# Designing a minibinder for a PRD domain-containing protein

The target is a PRD domain-containing protein from Bacillota, possibly a single domain of it. Its binding site is a largely helical surface that mixes hydrophobic, polar and charged side chains.

Target sequence: MDNMLLMRLNLLLDAGEIDEDIIQIIKEFTEIIERELSLTITEKNGSMLVTHMAMALARIKKGEEILPLDDVLMGEVKTSAIYDRVPLLISKLEEKFNIEIPKSEFGYIALHLCNLNNINN

Starting minibinder, 92 residues: SRKIRKQNRKIRREMKESAKILRKAIKRQKITEEEVQIVLDVINKGLKQPGKPEQVKRMNEKARDVLENNPGSPIGLQLLVELLEVAQRLFV

All structures and binding effects here are model predictions, not experimental findings. Each step mutates the parent sequence, meaning the best binder so far, and is judged against it.

Step 1. Problem: Binder Pro74, in helix 4, rests against target Leu73 and Glu76. Does P74L bring about stronger predicted binding than the parent's? Solution: No, predicted binding weakens. The variant cannot be placed reliably on the target, so contacts offer no explanation. Proline's rigidity may help near the start of this helix.

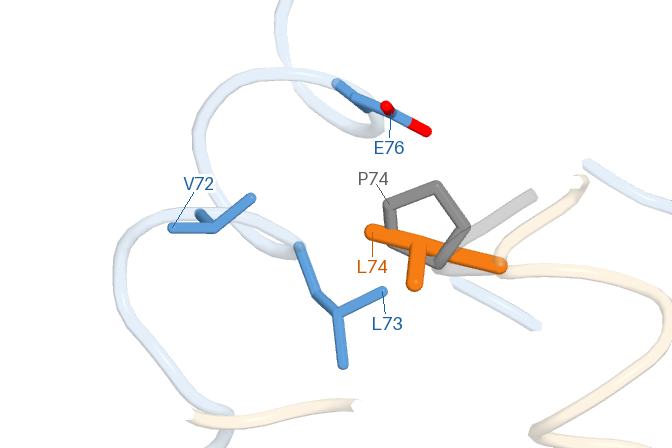
P74L laid onto the parent's pose near target Val72, Leu73 and Glu76, with the old side chain gray, the new one orange and target residues blue. Here and below, any dashes link polar atoms that lie close in one sampled model; a bond that most other predictions lack is treated as absent in the text.

Step 2. Problem: Binder Leu90, in helix 4, touches target Leu11. State how L90N alters the interaction. Solution: The predicted interaction is greatly diminished, and no dependable pose emerges. A small polar amide is probably a poor partner for the target's leucine.

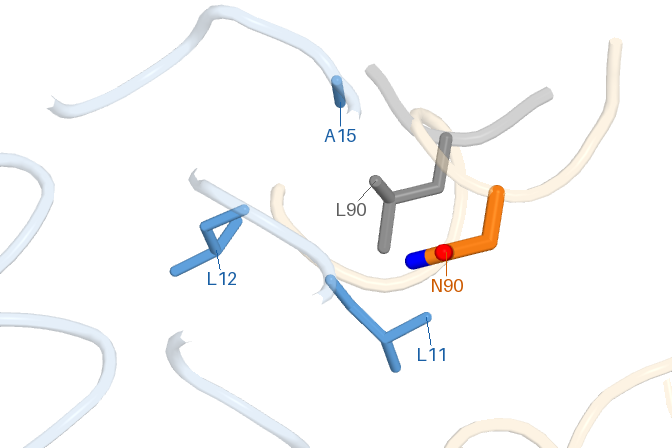
L90N with target Leu11, Leu12 and Ala15.

Step 3. Problem: Binder loop residue Pro53 touches target Leu11, while Glu82 in helix 4 hydrogen-bonds to target His52 and lies against His112. Is P53E+E82R predicted to be the better binder? Solution: No, it is predicted to be far worse, and its placement is uncertain. A charge beside leucine and a long cation beside the histidines could each be responsible.

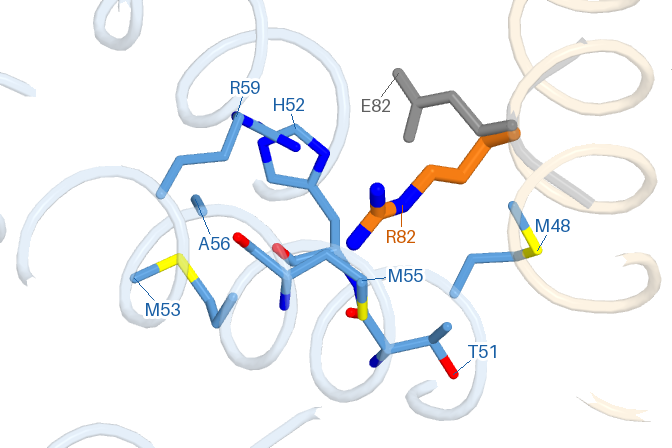
E82R laid onto the parent's pose near target Met48, Thr51, His52 and Met55.

Step 4. Problem: Binder Ile26 in helix 1 meets target Leu73, and Leu79 in helix 4 meets target Met48, Leu111 and Asn115. Is I26E+L79Y an improvement? Solution: No, it is a large predicted setback, with no trustworthy pose. Glutamate may spoil a hydrophobic contact, or tyrosine may be too bulky, but the effects cannot be separated.

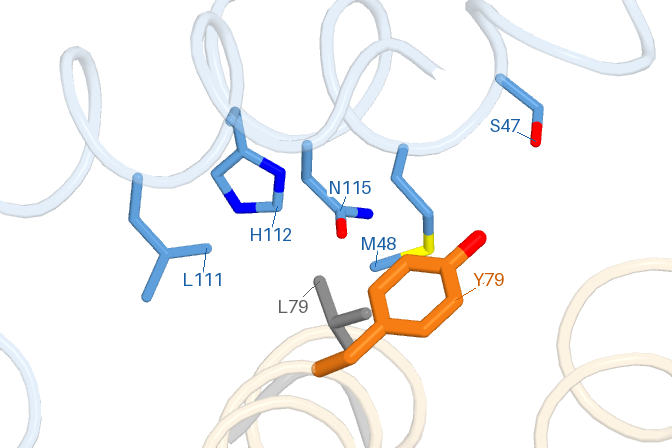
L79Y laid onto the parent's pose near target Met48, Leu111 and Asn115.

Step 5. Problem: E82D shortens the binder glutamate that reaches target His52 and His112. Explain whether the variant gains or loses predicted affinity. Solution: It loses a great deal of predicted affinity, and its binding position is unresolved. Aspartate keeps the charge but is one methylene shorter, which suggests that reach matters here.

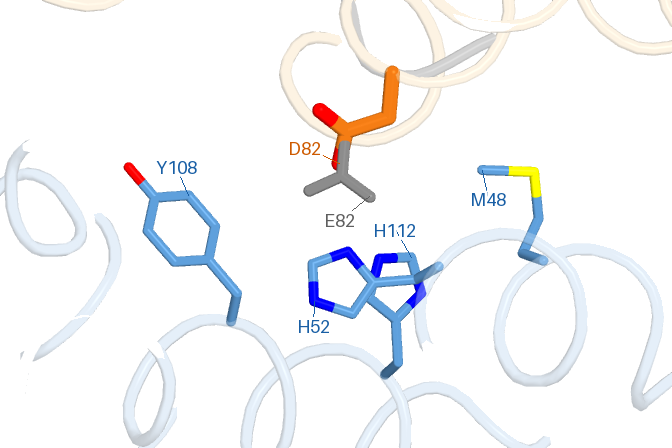
E82D laid onto the parent's pose near target Met48, His52, Tyr108 and His112.

Step 6. Problem: Binder Lys62, in helix 3, hydrogen-bonds to target Ser47 and the Lys44 backbone, while Pro74 touches target Leu73 and Glu76. Does K62E+P74L make the association less stable? Solution: No, the modelled association becomes far more stable, and this variant becomes the parent sequence. Glu62 forms a salt bridge with target Arg8, bonds to Ser47 and touches Met48, despite the like charge of nearby Glu43. Binder Leu74 contacts target Glu76 and makes a backbone hydrogen bond to it. Since P74L alone is harmful, the gain probably comes from K62E placing an acid beside the target's arginine.

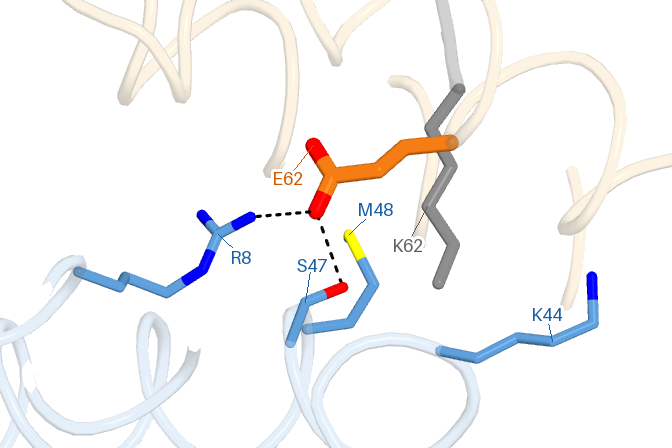
K62E with target Arg8, Lys44, Ser47 and Met48.

Step 7. Problem: E62G removes the binder side chain that meets target Arg8, Ser47 and Met48 and lies near Glu43. Does stronger binding result? Solution: No, predicted binding weakens sharply. Glycine makes no lasting contact with the target. The lost salt bridge and hydrogen bond are likely causes, and glycine may also loosen the helix.

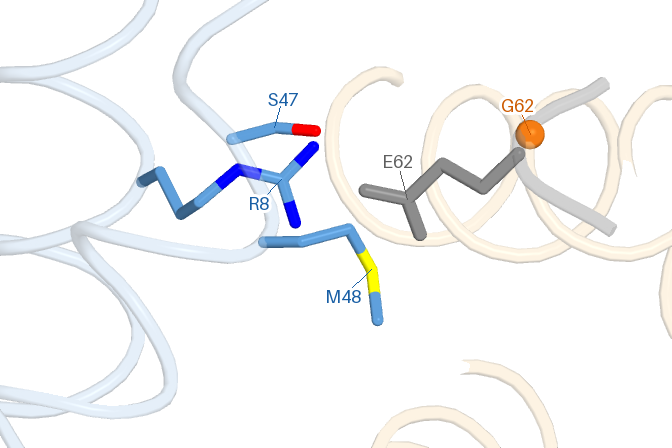
E62G with target Arg8, Ser47 and Met48.

Step 8. Problem: Binder Ile75, in helix 4, lies against target Glu76, Val77 and Leu111. State how I75V alters the interaction. Solution: The predicted interaction is essentially unaltered, so the parent stays. Valine retains only target Leu111, suggesting that isoleucine's other contacts add little.

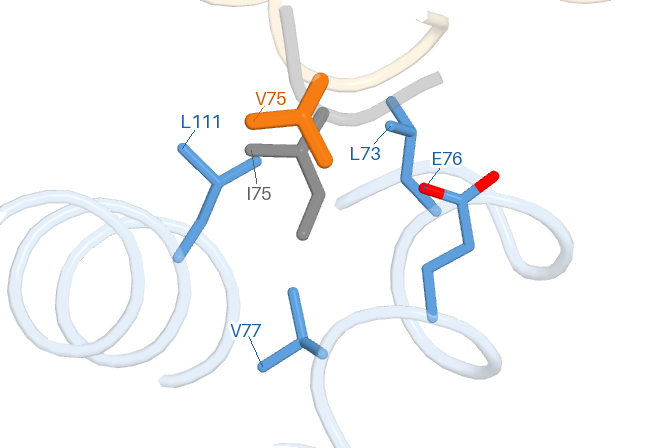
I75V with target Leu73, Glu76, Val77 and Leu111.

Step 9. Problem: Binder Gln78, in helix 4, sits among target Leu69, Leu73 and Leu111. Is Q78L predicted to be the better binder? Solution: No, it is predicted to be much worse. Leucine keeps target Leu73 and gains Tyr108 but leaves Leu69 and Leu111. Elsewhere, hydrogen bonds to target Glu76 and Asn115 disappear. Glutamine's longer, unbranched shape may matter more than matching these hydrophobic neighbours.

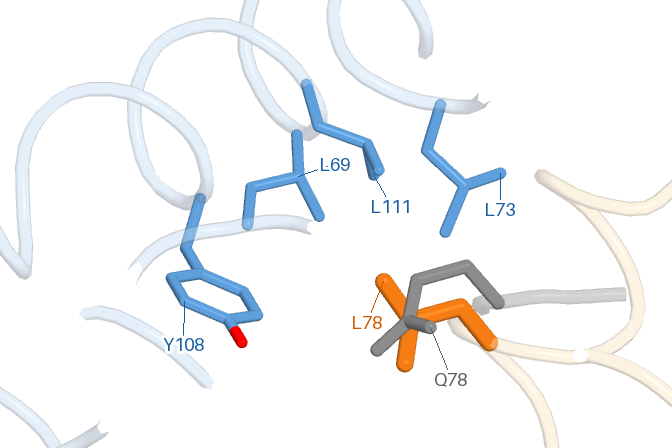
Q78L with target Leu69, Leu73, Tyr108 and Leu111.

Step 10. Problem: Binder Leu83, in helix 4, touches target Met48. Is L83Q an improvement over the parent? Solution: Yes, it is a predicted improvement and is carried forward. Glutamine still touches target Met48, and binder Val56 and Leu90 gain contact with target Leu11, although some contacts elsewhere are lost. The local contacts do not explain the gain, which may reflect a small shift in how the binder sits.

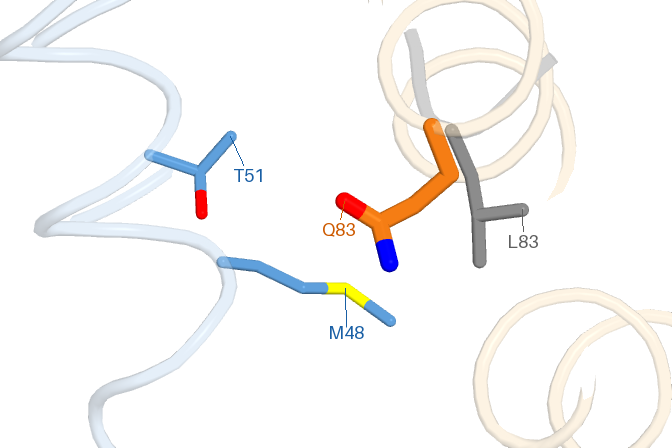
L83Q with target Met48 and Thr51.

Step 11. Problem: Binder Glu62 pairs with target Arg8 and Ser47, and Leu79 lies against target Met48, Leu111 and Asn115. Explain whether E62P+L79E gains or loses predicted affinity. Solution: It loses predicted affinity. Pro62 merely touches target Ser47, while Glu79 keeps leucine's neighbours and adds hydrogen bonds to target His112 and Asn115. Losing the salt bridge and putting proline in a helix may outweigh those bonds, though neither mutation is tested alone.

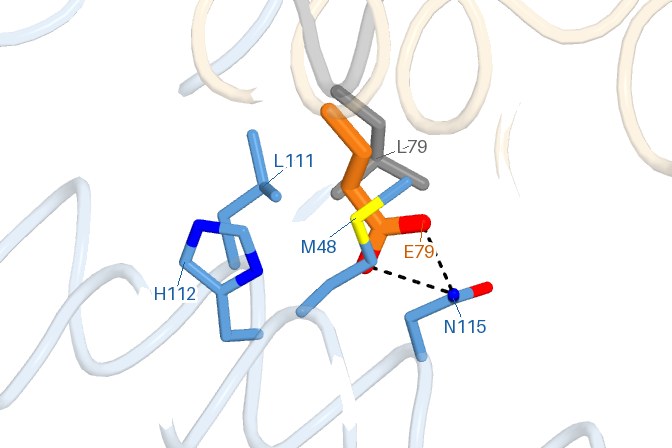
L79E with target Met48, Leu111, His112 and Asn115.

Step 12. Problem: Binder Gln55, in helix 3, contacts target Met7 and Arg8. Does Q55F make the association less stable? Solution: Yes, the modelled association is less stable. The ring meets target Arg8, Leu11 and Leu12 but leaves Met7, and binder Val56 loses target Leu11. The bulkier side chain may displace useful packing.

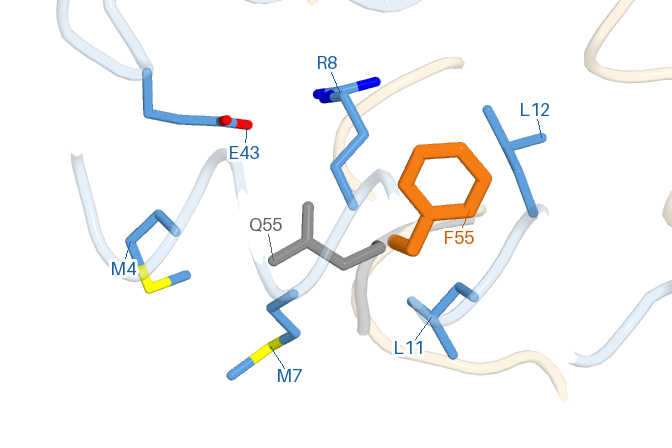
Q55F with target Met7, Arg8, Leu11 and Leu12.

Step 13. Problem: Binder Val56 in helix 3 touches target Leu11, and Val86 in helix 4 touches target Thr51. Does V56M+V86M bring about stronger binding? Solution: No, predicted binding is far weaker. Met56 only grazes target Leu11, whereas Met86 reaches target Leu12, Thr51 and Met55. Either methionine may be too long for a space that suits valine.

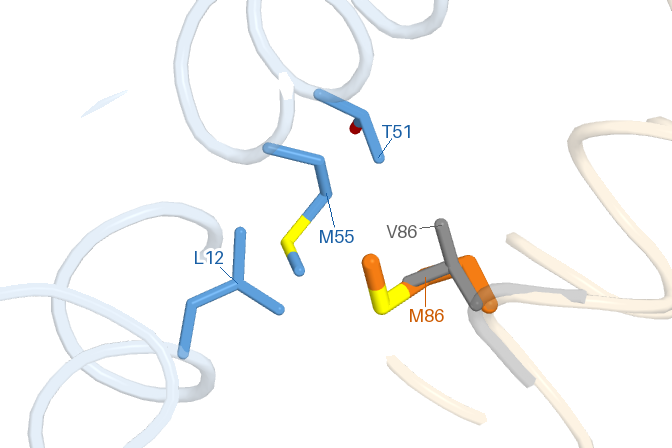
V86M with target Leu12, Thr51 and Met55.

Step 14. Problem: In this parent, binder Glu82 hydrogen-bonds to target His52 and His112. State how E82F alters the interaction. Solution: The computed interaction is diminished. Phenylalanine lies against target His52, Tyr108 and His112, but this packing apparently cannot replace the hydrogen bonds.

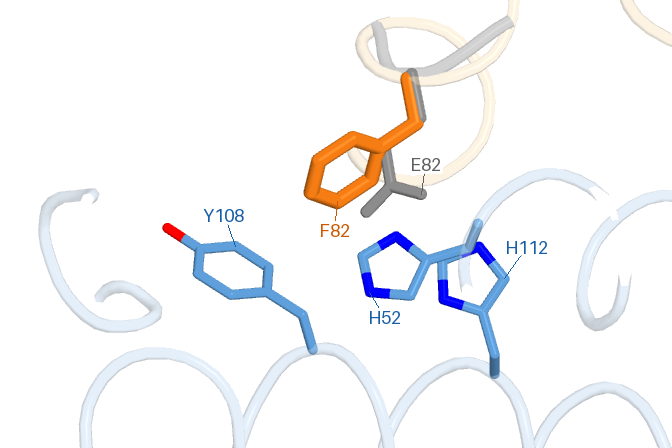
E82F with target His52, Tyr108 and His112.

Step 15. Problem: Binder Arg58, in helix 3, touches target Met4, and Leu90 touches target Leu11. Is R58K+L90M predicted to be the better binder? Solution: No, it is predicted to be comparable, and the parent stays. Lys58 keeps target Met4, while Met90 keeps target Leu11 and adds Ala15. The pair is probably tolerated because each mutation preserves the side chain's character.

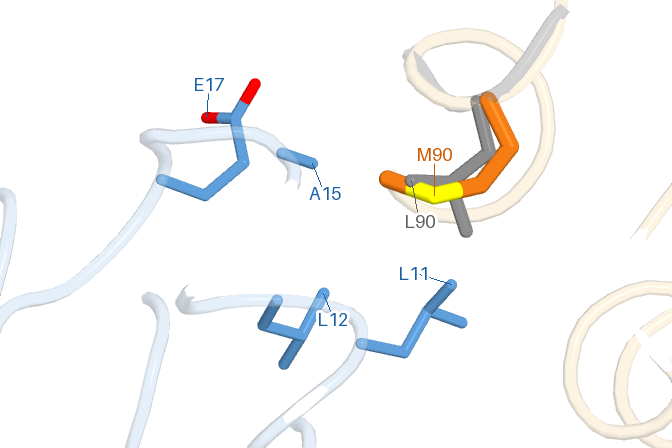
L90M with target Leu11, Leu12, Ala15 and Glu17.

Step 16. Problem: Binder Arg89, in helix 4, forms a salt bridge with target Glu17 and lies against Met55, while Leu90 meets target Leu11. Is R89S+L90M an improvement? Solution: No, it is a predicted setback. Ser89 scarcely reaches target Glu17, and Met90 again meets target Leu11 and Ala15. Because L90M is tolerated alongside R58K, the loss of arginine's contacts is the likelier cause.

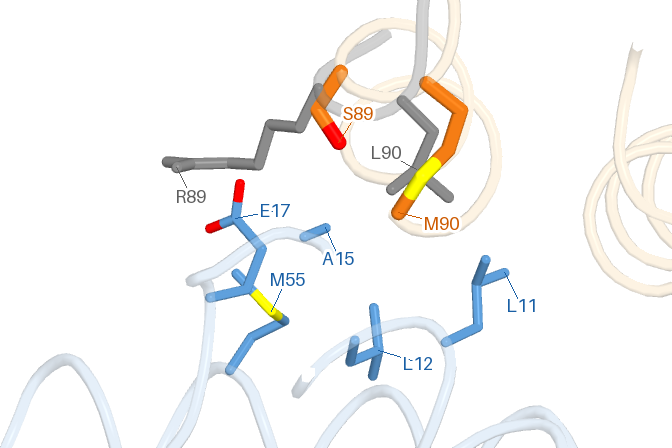
R89S+L90M with target Leu11, Ala15, Glu17 and Met55.

Step 17. Problem: Binder Glu62 engages target Arg8 and Ser47, and Gln78 meets target Leu69, Leu73 and Leu111. Explain whether E62L+Q78T gains or loses predicted affinity. Solution: Predicted affinity falls steeply. Leu62 only brushes target Ser47 and Met48, Thr78 touches just target Tyr108, and binder Ile26 loses target Leu73. The missing salt bridge and the shorter reach at position 78 may both contribute, consistent with steps 7 and 9.

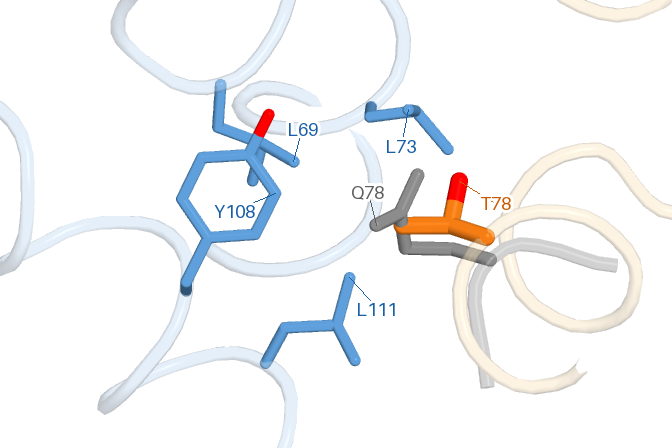
Q78T with target Leu69, Leu73, Tyr108 and Leu111.

The best design overall is K62E+P74L+L83Q. It is predicted to bind far better than the start, and its interface is modelled with confidence.

Final sequence: SRKIRKQNRKIRREMKESAKILRKAIKRQKITEEEVQIVLDVINKGLKQPGKPEQVKRMNEEARDVLENNPGSLIGLQLLVEQLEVAQRLFV

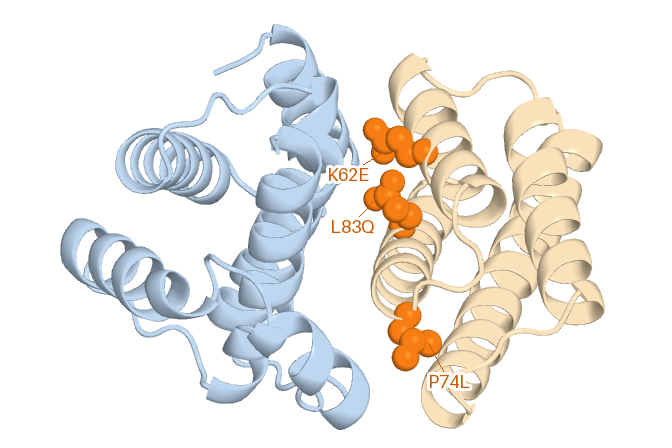
The final complex, with the target pale blue, the binder pale orange and the side chains changed by K62E+P74L+L83Q as orange spheres.

The predictions favor an interface carried by binder helices 3 and 4. Its clearest polar anchors are glutamate at 62, facing target Arg8 and Ser47, and glutamate at 82, reaching target His52 and His112. Arginine at 89, opposite target Glu17, probably helps too. Glutamine suits binder positions 55, 78 and 83 despite their hydrophobic neighbours. Position 90 favors a hydrophobic side chain against target Leu11, and position 75 accepts isoleucine or valine.

The predictions argue against removing the acid at binder position 62, shortening or replacing it at 82, and placing leucine at 78, phenylalanine at 55 or asparagine at 90. They also lean toward keeping binder Ile26, Pro53, Val56, Leu79 and Val86, although that evidence comes only from paired mutations.